# A nanobody against a helical face of a DUF3572 protein

This site on a DUF3572 family protein from Sphingomonas poses a mixed chemical problem. A binder must cover a helical patch of leucine, isoleucine and alanine while accommodating the backbone polar groups and charged side chains around it.

Target sequence: MPVTTPTDAVSLGLIALATAVSDERRARRFLNLTGIGTEELRARAADPAILAALIRFLEAFEPDLVEVAGEIGVKPDELVAARRALEEAEQQ

Starting nanobody (VHH): QVQLQESGGGLVQAGGSLRLSCAASGRTSGILVMGWFRQAPGKEREFVAAITWSDGSTNYADSVKGRFTISRDNAKNTVYLQMNSLKPEDTAVYYCAAVYTDSGGTLSRYWGQGTQVTVSS

Computed backbone of the complex, before any changes:
Amino acid sequence: MPVTTPTDAVSLGLIALATAVSDERRARRFLNLTGIGTEELRARAADPAILAALIRFLEAFEPDLVEVAGEIGVKPDELVAARRALEEAEQQ
Amino acid sequence: QVQLQESGGGLVQAGGSLRLSCAASGRTSGILVMGWFRQAPGKEREFVAAITWSDGSTNYADSVKGRFTISRDNAKNTVYLQMNSLKPEDTAVYYCAAVYTDSGGTLSRYWGQGTQVTVSS
Repeated sequence: MPVTTPTDAVSLGLIALATAVSDERRARRFLNLTGIGTEELRARAADPAILAALIRFLEAFEPDLVEVAGEIGVKPDELVAARRALEEAEQQ
Repeated sequence: QVQLQESGGGLVQAGGSLRLSCAASGRTSGILVMGWFRQAPGKEREFVAAITWSDGSTNYADSVKGRFTISRDNAKNTVYLQMNSLKPEDTAVYYCAAVYTDSGGTLSRYWGQGTQVTVSS
């Protein structure tokens, strides 16, 4: 059986989240825009909805997307693909 | 605090195999994901593989799919990277990384110190 193309994006999403929120200014903006509290974020960090919201937040300001992708060592397109996969998982 | 210690790097001929290990110590109960990144001389660091701690789901870079396998040992808070069919372009310093929630609820990313993998032709 060939290796499937669907890859669970939760692990990459978690890495992106931790990277993005290490910048205090960005973290405040993300939490303010989404209304997510710090306790809720901790409890639901692996939730596909939370992770997809984080990546959409980065997509809304491309310098952030590029910076976070660079720190992780992936291309910005890989984060966008992860967001799509997370949104598909959420709809399931 | 969480400390990450990589091991298993070395010199190997093309086509060979190596297995990397990364042991987490300290306050390990907050680990959410562990994974591997690599940086070759003169290149940007790149993602290699990651495993989600809660359910064991995995993610791989396209350049390593089918050749590398990430796995974990639940009892030892250790992740492994089995690297098969190694190529000279796999030569890099390999870094273990973890995403962790500390006791105050803050998400943080930790890096190991790196282990050298050299693949000769």

Numbering runs sequentially along each chain, without an antibody scheme. At the start, binder L32, V33, F37, V99 and L107 cover target L14, I15, L17 and A18. Binder T52 and N59 hydrogen-bond to the target backbone, and binder R109 pairs with target E71. All structures here are predictions, and every effect on binding is computed from them rather than measured.

## 1. L32→M + I51→Q + L107→I

Note on L32→M + I51→Q + L107→I: predicted binding goes up. In CDR1, M32 keeps the contact with target L14 and also reaches target A45, as suits a longer, flexible side chain. In CDR3, residue 107 shifts from target L17 and A45 to A18 and L41. CDR2 residue 51 has no lasting contact in either form. Better nonpolar packing is a plausible cause, though no single swap can be credited. All three carry forward.

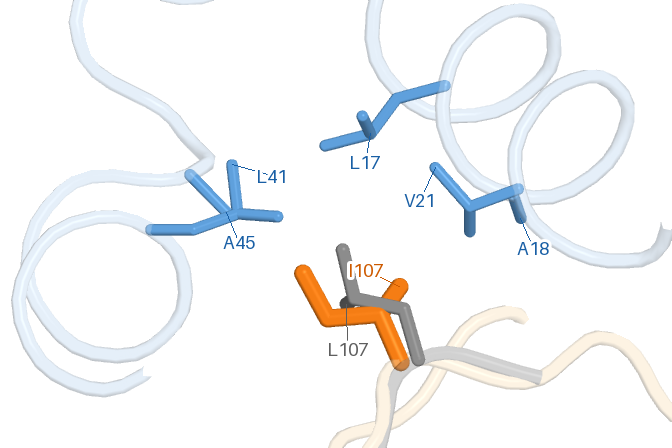
L107→I beside target L17, A18, L41 and A45, with the old side chain gray, the new one orange and target residues blue. In every panel, a dashed line is a polar contact in that particular model; only those that persist from model to model count as bonds in the text.

## 2. G30→S + N59→V + G105→W

The G30→S + N59→V + G105→W form is predicted to grip the target far less tightly than the best design so far. Beforehand, binder N59 hydrogen-bonds to the backbone of target D8, binder G105 grazes target R42, and G30 in CDR1 makes no persistent contact. The mutant cannot be placed reliably. Valine's lack of a polar group is one suspect among the three changes.

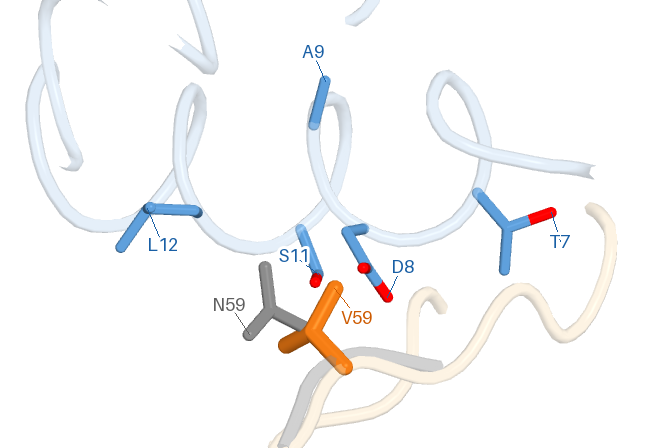
N59→V, overlaid on the earlier design's pose, near target T7, D8 and S11.

## 3. T52→S

Under T52→S, computed affinity moves sharply downward. In CDR2, T52 hydrogen-bonds to the backbone of target S11, whereas the serine mutant has no dependable binding geometry. Serine keeps the hydroxyl, so threonine's methyl group may help orient it or fill space beside the helix.

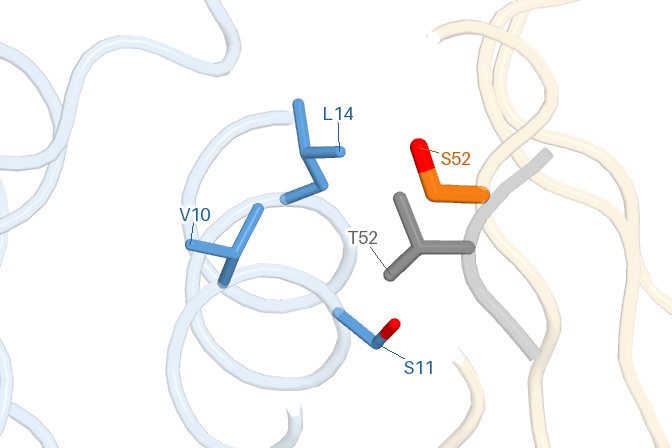
T52→S beside target V10, S11 and L14.

## 4. N59→V

The modelled interface after N59→V is plausibly far less stable. The swap removes the CDR2 amide that bonds to the backbone of target D8, and no convincing complex emerges. Valine cannot replace that bond, and this swap alone could account for the result of mutant 2.

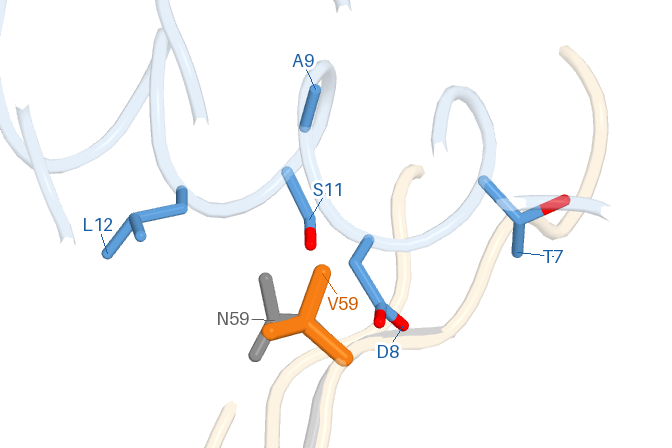
N59→V on the earlier design's pose, with target T7, D8, A9, S11 and L12.

## 5. A50→S + T58→N + G105→S

With A50→S + T58→N + G105→S on the binder, expected affinity is greatly decreased relative to the best design so far. The original contacts are all light: binder A50 with target S11 and I15, binder T58 with target D8 and S11, and binder G105 with target R42. The mutant's placement is uncertain, and such faint contacts do not explain so large a loss.

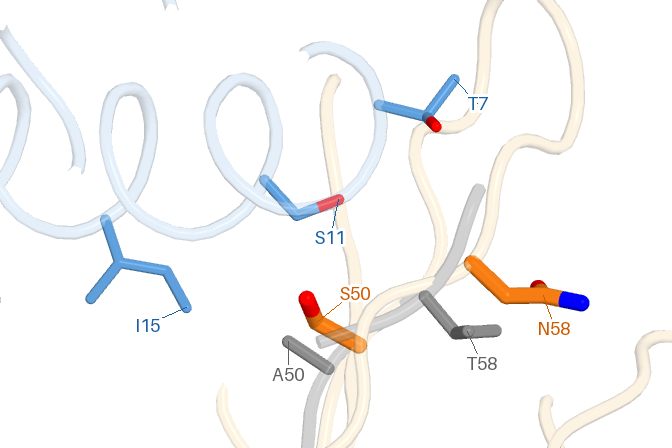
A50→S + T58→N near target T7, S11 and I15.

## 6. A50→R + T101→E + R109→I

Predicted binding after A50→R + T101→E + R109→I is much reduced. Before the swaps, binder T101 rests against target R42, while binder R109 hydrogen-bonds to target T19 and forms a salt bridge with target E71. No trustworthy pose shows what replaces these contacts. Binder A50 lies close to target S11 and I15, where a bulky, charged arginine may not fit, but the three effects cannot be separated.

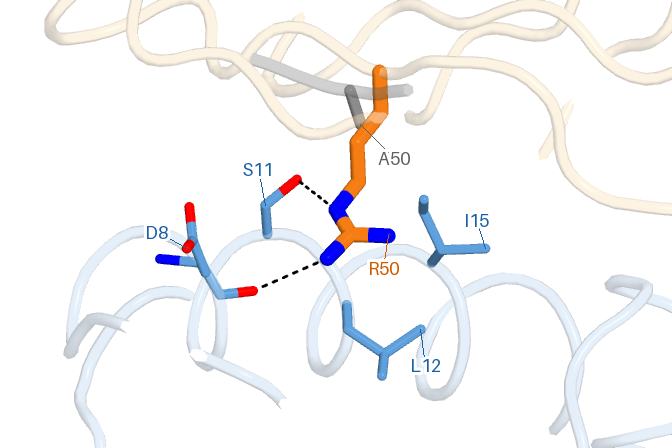
A50→R beside target D8, S11, L12 and I15.

## 7. G105→W + S108→V + R109→L

Note on G105→W + S108→V + R109→L: computed binding goes up. In CDR3, W105 lies against target R42, and V108, like the serine before it, only brushes target A18. Binder L109 gives up arginine's bonds to target T19 and E71 for light contact with target I15, A18 and T19.

Elsewhere, binder V99 gains target L14 and binder I107 gains target L17, while binder F47 and S57 lose contacts with target I72 and T7, respectively. A less polar CDR3 may settle better on the helix, and the salt bridge appears dispensable. All three swaps carry forward.

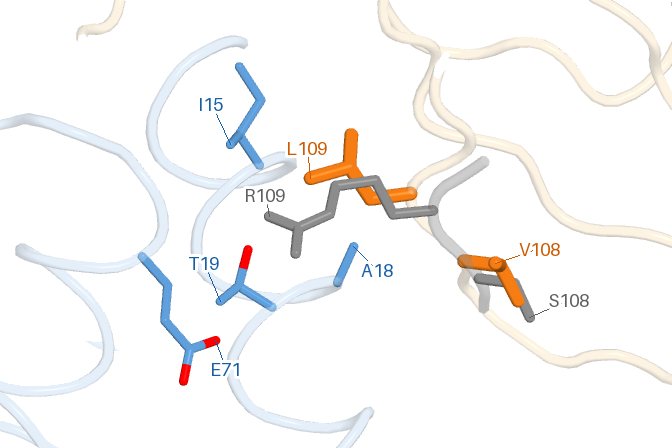
S108→V + R109→L near target I15, A18, T19 and E71.

## 8. T58→M + V99→P + I107→V

The T58→M + V99→P + I107→V form is expected to hold the target much less tightly. In the best design so far, binder V99 covers target L14, I15 and A18, binder I107 covers target L17 and A18, and binder T58 skims target D8. The mutant lacks a reliable pose. Proline may distort the base of CDR3, and shortening residue 107 may leave a gap, but neither change is isolated.

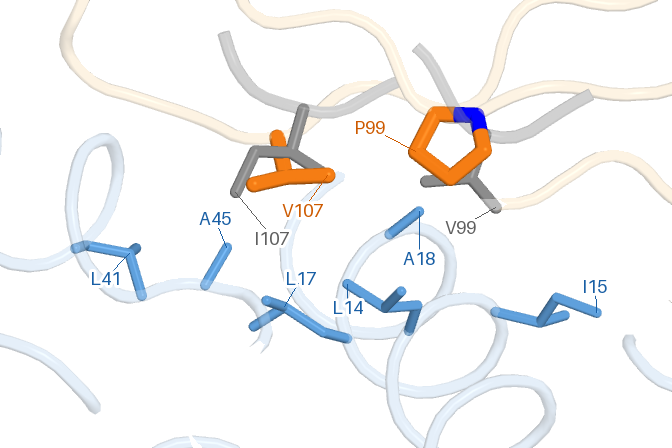
V99→P + I107→V against target L14, I15, L17 and A18.

## 9. N59→V

Under N59→V, now alongside the CDR3 swaps of mutant 7, predicted affinity moves downward. The hydrogen bond to target D8 gives way to glancing contacts with target P2, D8 and S11, and binder W105 picks up target T38. These additions apparently do not repay the lost bond.

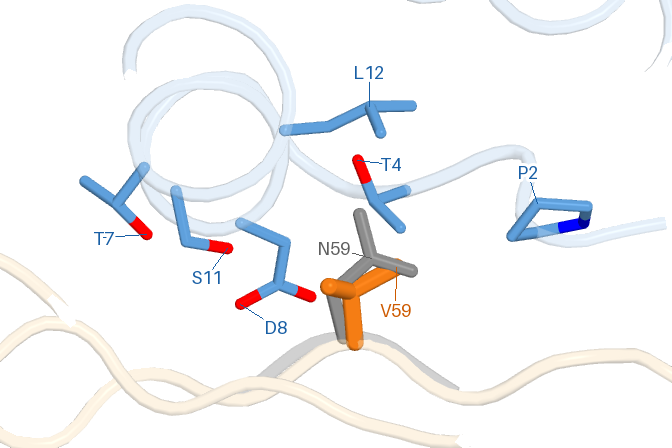
N59→V among target P2, T7, D8 and S11.

## 10. V33→P + T52→N + N59→S

After V33→P + T52→N + N59→S, the computed interface is plausibly much less stable. Beforehand, V33 in CDR1 sits against target S11, L14 and I15, binder T52 only lightly meets target V10 and S11, and binder N59 bonds to target D8. The new contacts cannot be assigned with confidence. Proline could bend the backbone at a central contact, and serine may be too short to stand in for asparagine.

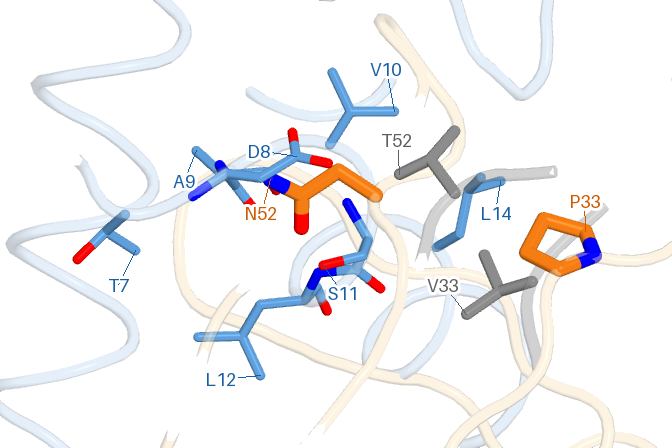
V33→P + T52→N, overlaid on the earlier design's pose, near target V10, S11 and L14.

## 11. V99→M

With V99→M on the binder, modelled affinity falls far below that of the best design so far. Valine fits against target L14, I15 and A18, while the methionine mutant finds no well-defined pose. Both residues are nonpolar, which suggests that this spot needs valine's compact, branched shape.

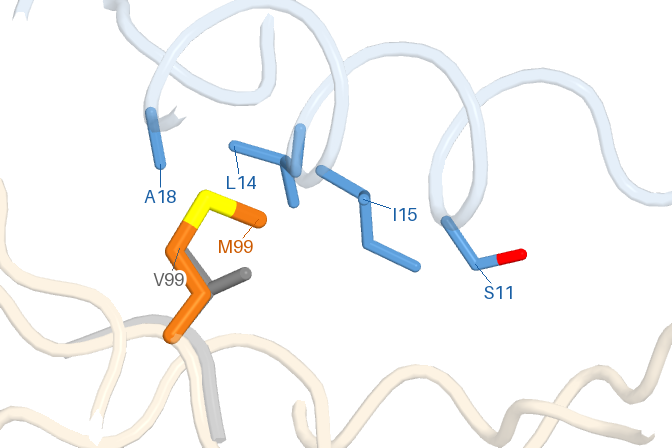
V99→M on the earlier design's pose, facing target S11, L14, I15 and A18.

## 12. T52→V + V99→L + V108→A

Binding after T52→V + V99→L + V108→A is, by prediction, greatly reduced. Binder residue 52 loses its hydroxyl near target S11, and binder residue 108 shrinks beside target A18. Leucine adds bulk where binder V99 meets target L14, I15 and A18. No credible complex results. Crowding at 99 would agree with mutant 11, although position 52 is also sensitive.

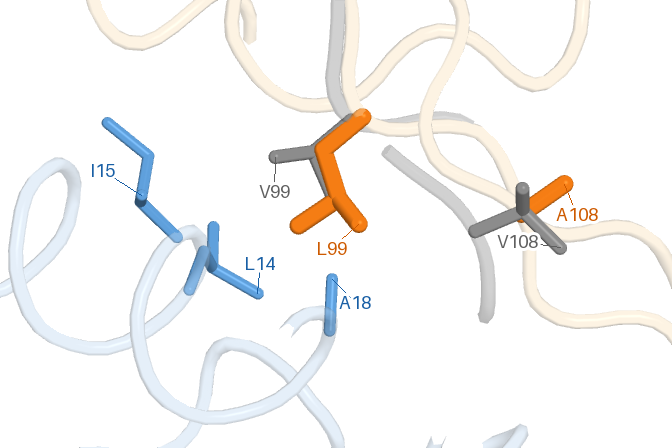
V99→L + V108→A, overlaid on the earlier design's pose, beside target L14, I15 and A18.

## 13. I107→L

Note on I107→L: predicted binding goes down. Either isomer contacts target L17 and A18, but with leucine, binder V99 loses target L14, even as binder S57 and W105 gain target T7 and T38, respectively. Isoleucine branches closer to the backbone and may hold CDR3 in a better shape for central packing. I107 stays.

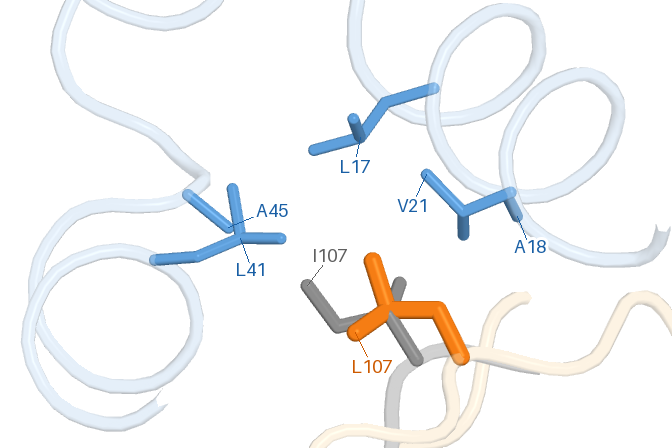
I107→L near target L17, A18, V21, L41 and A45.

## 14. W105→G

The W105→G form is predicted to grip the target more tightly. Tryptophan leans on target R42, which glycine hardly reaches, so the contacts do not explain the gain. Glycine may let CDR3 turn with less strain. This becomes the best design so far, and it points to S108→V + R109→L, taken together, as the useful part of mutant 7.

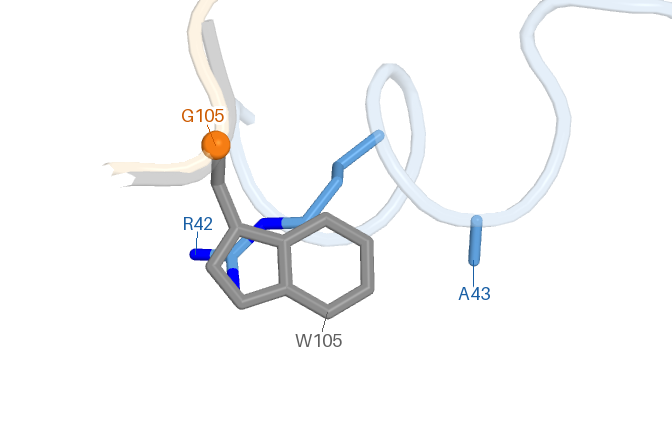
W105→G beside target R42 and A43.

## 15. N59→V

Under N59→V, with binder G105 restored, expected affinity moves downward. Valine trades the bond to target D8 for nonpolar contact with target M1, and binder I107 gains target L41. Again, added packing seems a poor substitute for a hydrogen bond to the backbone.

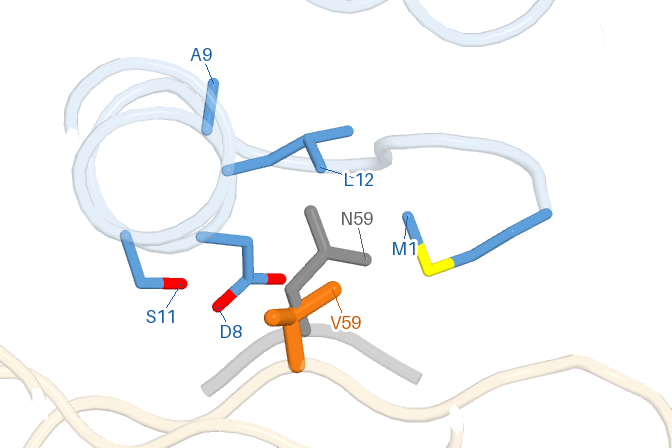
N59→V near target M1, D8 and S11.

## 16. V33→I + G105→K + V108→A

The predicted interface after V33→I + G105→K + V108→A is plausibly far less stable. Binder V33 already fits against target S11, L14 and I15, so isoleucine may crowd the helix. Lysine brings positive charge near target R42, and alanine trims a side chain that brushes target A18. Without a dependable pose or single swaps, these remain possibilities.

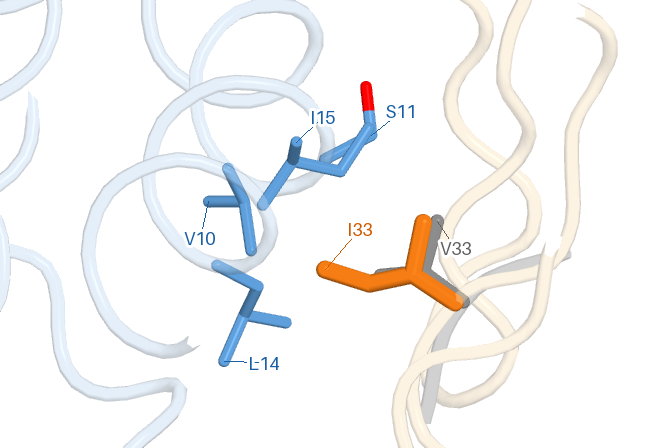
V33→I on the earlier design's pose, beside target V10, S11, L14 and I15.

## What this target wants

The best design overall is mutant 14, which differs from the start by L32→M + I51→Q + L107→I + S108→V + R109→L. Its predicted binding is far better than the starting nanobody's, with moderate confidence in the modelled interface.

Final sequence: QVQLQESGGGLVQAGGSLRLSCAASGRTSGIMVMGWFRQAPGKEREFVAAQTWSDGSTNYADSVKGRFTISRDNAKNTVYLQMNSLKPEDTAVYYCAAVYTDSGGTIVLYWGQGTQVTVSS

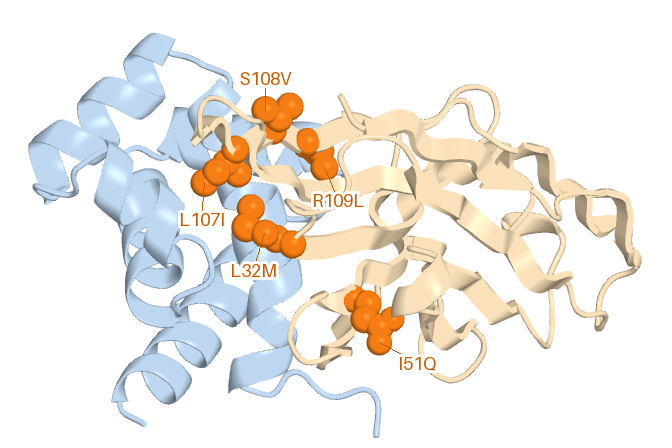
The final complex, with the target pale blue, the binder pale orange and side chains that differ from the start as orange spheres.

The predictions favor compact, branched, nonpolar side chains over target L14, I15 and A18. Single swaps support valine over methionine at binder position 99 and isoleucine over leucine at 107, while the case for binder V33 rests on combined swaps. Binder M32 and F37 extend this cover. At the edges, binder F47 meets target G73 and V74, and binder T101 meets target R42.

They also favor a polar CDR2, whose T52, S57, T58 and N59 hydrogen-bond to the target's T7, D8 and S11 region. Threonine at 52 and asparagine at 59 have the most direct support. In CDR3, glycine is preferred to tryptophan at 105, and the nonpolar V108 and L109 pair to the original serine and arginine.

The changes to avoid, by these predictions, are removing the amide at binder 59, trimming T52 to serine and lengthening V99. Proline at 33 or 99 is also suspect, although it appears only in combination. An added contact does not by itself make a better design here, and fit along the central helix appears to matter more.